Mutating a nanobody against a maleylpyruvate isomerase domain protein

The surface this nanobody covers is mostly helical, with a hydrophobic patch, several acidic side chains and a loop bearing a tryptophan. It belongs to a mycothiol-dependent maleylpyruvate isomerase metal-binding domain-containing protein from Actinomycetes.

Target sequence: MSVARDERKALVDLMTELGPDAPTLCGTWTNRDLAAHLAIRERRPDTAPGILLKPFAKWSEKVQDDYAHKAWGELLELVRTPPFWIQPLDSYINTTEYFVHHEDVRRAQADWEPRPYDGKREHVLWKFLPFTARMTYRSSPVGVTLVRPDGAHIVAKPGANGVVITGEVAELVMLAFGRDQARVEYSGDADAVERVRSLNRSV

Starting nanobody: EVQLVESGGGLVQPGRSLTLSCAASGFILGVGNPGWYRQAPGKQRELVAAISGGRIIYADSVKGRFTISRDNAKNSIYLQMNSLRPEDTALYYCAAYLYLLNRGYWGQGTQVTVSS

Numbering runs sequentially along each chain, and all mutations are in the nanobody. Each variant is compared with the parent sequence, the best design so far, and replaces it only if it improves on it. Structures and binding effects are all predictions and may be mistaken.

The first variant tries V31P, and predicted binding rises. In CDR1, valine rests against target I51 and S60. Proline keeps I51, trades S60 for E61 and adds a backbone hydrogen bond to target Q64, perhaps because its ring steadies the loop. V31P joins the parent sequence.

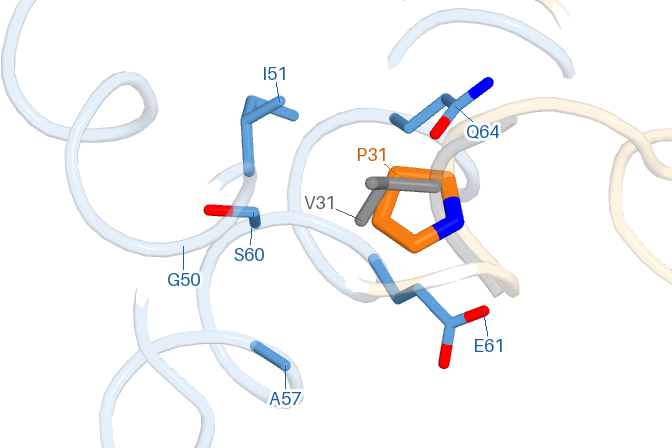
V31P beside target I51, S60, E61 and Q64, with the old side chain gray, the new one orange and target residues blue. Throughout, dashed lines are the polar contacts of just the one model drawn; the text counts only contacts that most of the models share.

If you make I28P and Y99H, predicted binding falls sharply, and the nanobody cannot be placed reliably. In CDR1, I28 forms a backbone hydrogen bond with target I51, which proline, lacking an amide hydrogen, could disrupt. In CDR3, Y99 lies against target W29, H37 and I51, where histidine offers a smaller ring. Either mutation could be responsible.

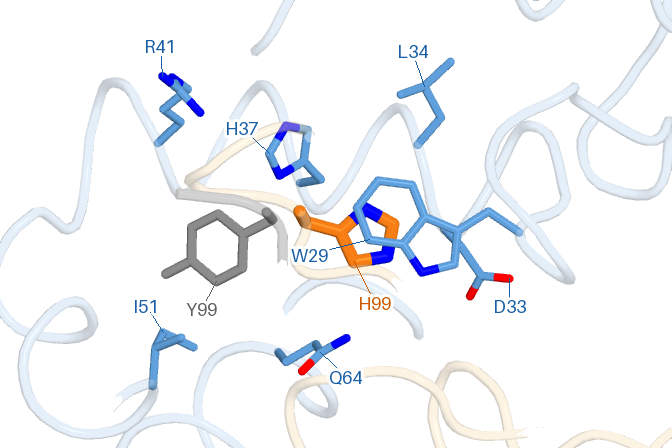
Y99H, overlaid on the earlier pose, near target W29, H37 and I51.

Per the model, L100I moves binding neither up nor down. Both isomers touch target I51 from CDR3, so their branching seems to matter little. The parent sequence keeps leucine.

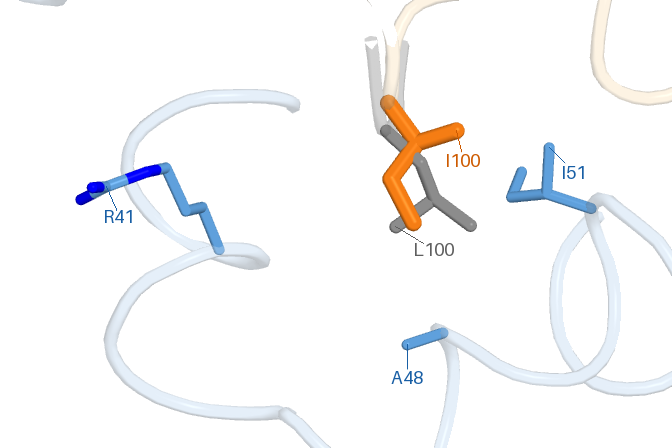
L100I near target A48 and I51.

With N33M and Y97F, modelled binding drops steeply, leaving no dependable pose. Binder N33 in CDR1 and Y97 in CDR3 both lean on target W29. Phenylalanine lacks the hydroxyl that probably makes tyrosine's hydrogen bond to target R179, while the longer methionine may crowd the tryptophan.

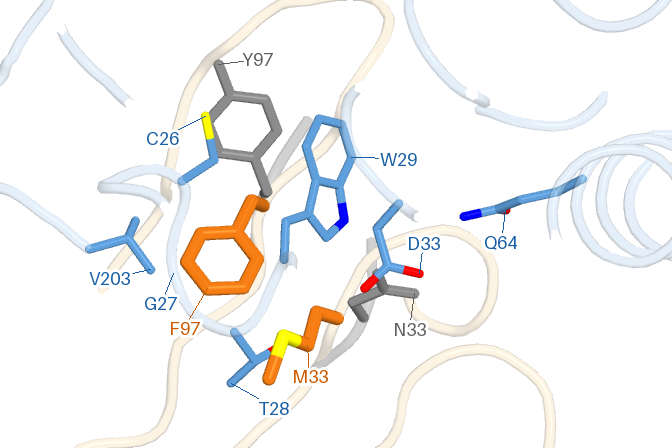
N33M and Y97F, overlaid on the earlier pose, near target C26 and W29.

Make R55K and A96V, and expected binding goes far down, again without a convincing pose. The shorter lysine may weaken the salt bridge from CDR2 to target D33. In CDR3, A96 only grazes target V203, and valine might strain the base of the loop.

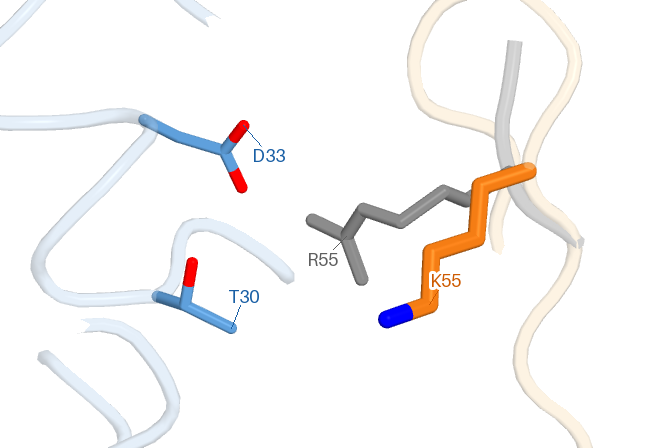
R55K, overlaid on the earlier pose, near target T30 and D33.

In the model, binding after N102S stays level. This CDR3 residue swaps a hydrogen bond to target H101 for one to E97, retaining its contacts with F177 and R179. The exchange looks even, and the parent sequence stands.

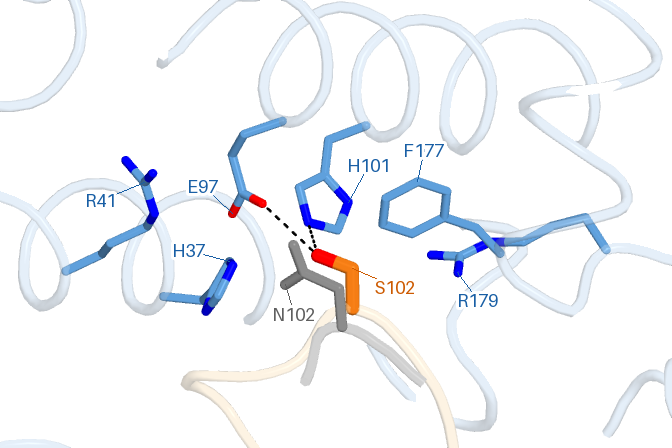
N102S among target E97, H101, F177 and R179.

The next variant pairs G53N with N102S, and predicted binding rises. In CDR2, glycine merely brushes target D65, whereas asparagine hydrogen bonds to target D33 and Q64 and touches A68. Since N102S alone is neutral, the added amide probably supplies the gain. Both mutations carry forward.

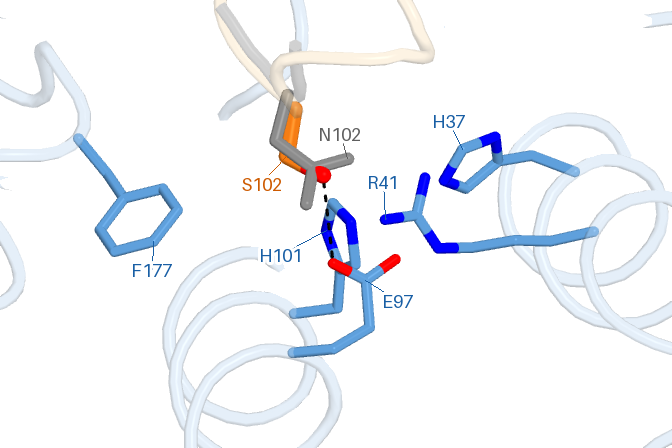
N102S, in the variant with G53N, near target E97, H101 and F177.

If you make G30W and I57Q, computed binding goes down. The CDR1 tryptophan reaches target A57 and E61, and the CDR2 glutamine reaches target T28. However, binder P31 loses its hold on target A57, E61 and Q64, suggesting that new contacts can displace more useful ones.

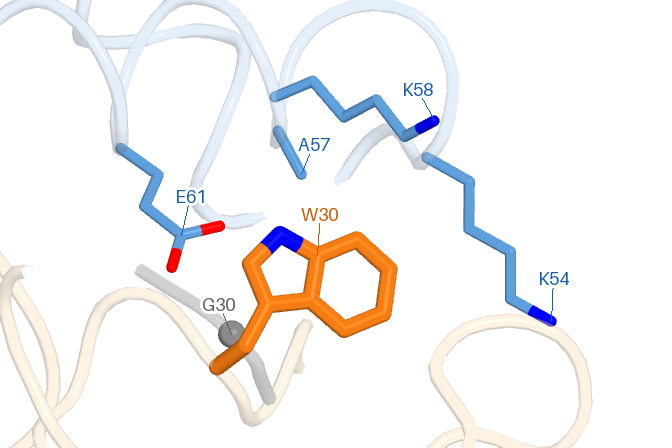
G30W near target A57 and E61.

Per the model, L98Y and Y105W, both in CDR3, move binding upward. Y98 meets target I51, where leucine had no consistent partner, while position 105 loses a faint contact with target V203. The nanobody shifts, bringing its F27 onto target I51 and L52 and its Y99 onto W29, and parting its R45 from the like-charged target R201. Better hydrophobic coverage and less repulsion may both help. Neither mutation is tested alone, and both enter the parent sequence.

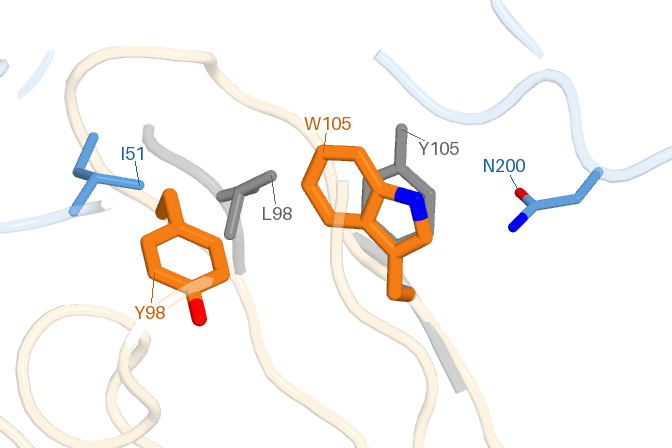
L98Y and Y105W with target I51 and N200, the earlier binder overlaid on the new pose.

With Y99R and S102T, predicted binding drops sharply. Y99 now nestles among target W29, D33, A36, I40 and Q64. Arginine gains a salt bridge to D33, but both mutated positions lose W29, and binder F27 and L100 leave target I51. The charge pair apparently cannot repay the lost packing.

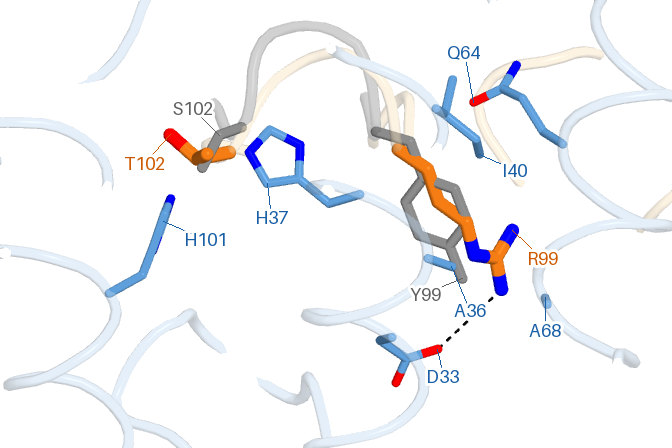
Y99R and S102T among target D33, H37, I40 and H101.

Make I28W, and modelled binding goes far down. Tryptophan keeps the backbone hydrogen bond to target I51 and adds a bond to the L52 backbone, but gives up isoleucine's packing against I51 and A57. The site seems to suit a compact aliphatic group better than a broad ring.

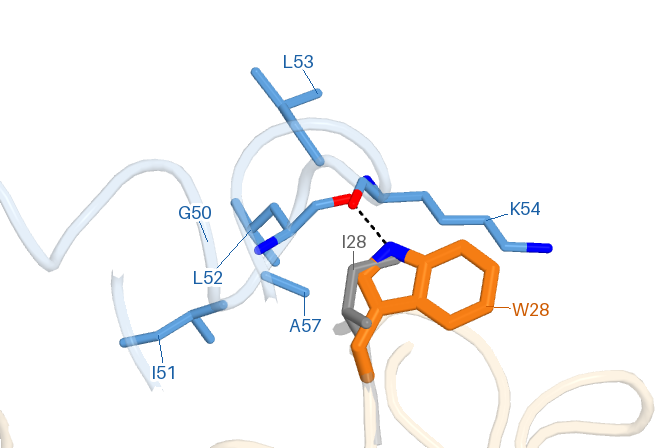
I28W beside target I51, L52, K54 and A57.

In the model, P31G moves binding downward. The backbone bond to target Q64 survives, but packing against A57, S60 and E61 disappears. Proline's value therefore probably includes the surface and stiffness of its ring.

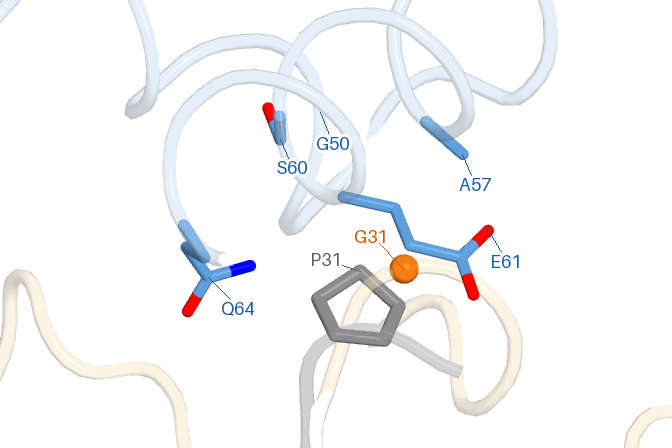
P31G near target A57, S60, E61 and Q64.

Another variant tries G30E and S102N; predicted binding plunges, and no trustworthy pose emerges. Glutamate would put a negative charge beside target E61. Asparagine serves at position 102 in earlier designs, but may fit poorly now that serine sits against target W29, H37 and H101.

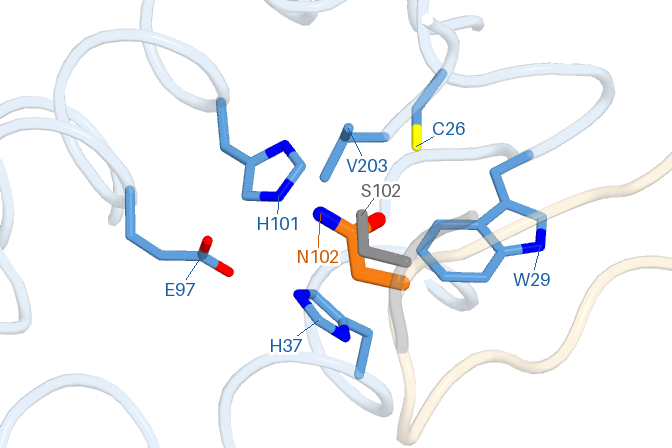
S102N, overlaid on the earlier pose, near target W29, H37 and H101.

If you make G30H and Y99Q, expected binding falls a long way. Histidine hydrogen bonds to target E61, but the neighboring binder P31 loses target S60 and E61. Glutamine keeps target W29 and Q64 while giving up tyrosine's contacts with D33, A36 and I40. Both losses plausibly contribute.

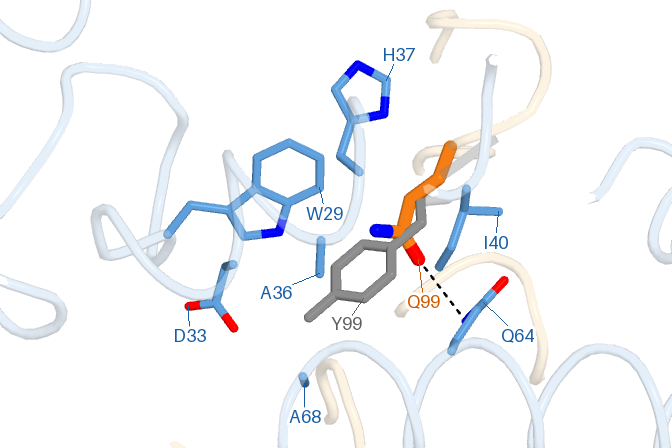
Y99Q among target W29, D33, A36 and I40.

Per the model, P31F with Y99R moves binding downward. Phenylalanine touches more of the target but lacks proline's backbone bond to Q64, and arginine misses target D33, A36 and I40. The pose shifts, pulling binder F27 and Y98 off target I51, which may outweigh the new packing.

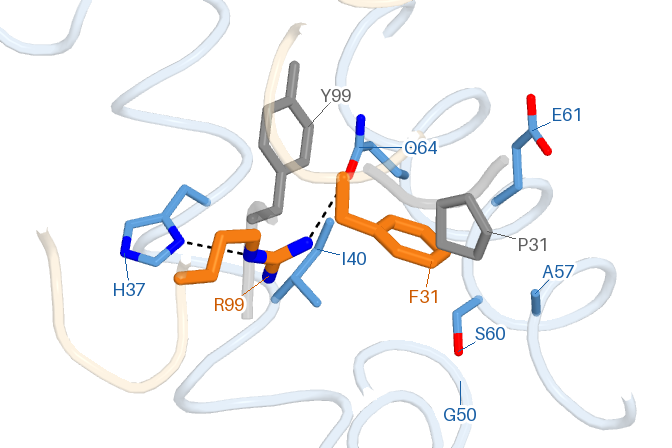
P31F and Y99R near target H37, I40, S60 and Q64.

The best design carries V31P, G53N, L98Y, N102S and Y105W. It is predicted to bind far better than the starting nanobody, with moderate confidence in the modelled interface.

Final sequence: EVQLVESGGGLVQPGRSLTLSCAASGFILGPGNPGWYRQAPGKQRELVAAISNGRIIYADSVKGRFTISRDNAKNSIYLQMNSLRPEDTALYYCAAYYYLLSRGWWGQGTQVTVSS

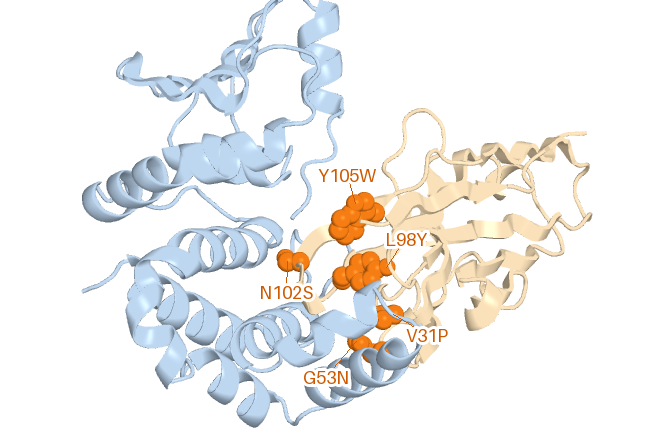
The final complex, target pale blue and binder pale orange, with mutated side chains as orange spheres.

The predictions favor a binder that surrounds target I51 with hydrophobic side chains: F27, a compact I28 with its backbone hydrogen bond, Y98, L101, and leucine or isoleucine at 100. They also favor tyrosines at 97 and 99 against target W29, the latter hydrogen bonding to target D33. Around this core, the binder does best with proline at 31, asparagine at 53 and a small polar residue at 102, while its framework R70 pairs with target E61.

The predictions argue against tryptophan at binder position 28 and glycine at 31. Replacing binder G30 or Y99 also looks unfavorable, although that evidence comes only from paired mutations. Above all, they discourage gaining a new contact at the expense of the packing already in place.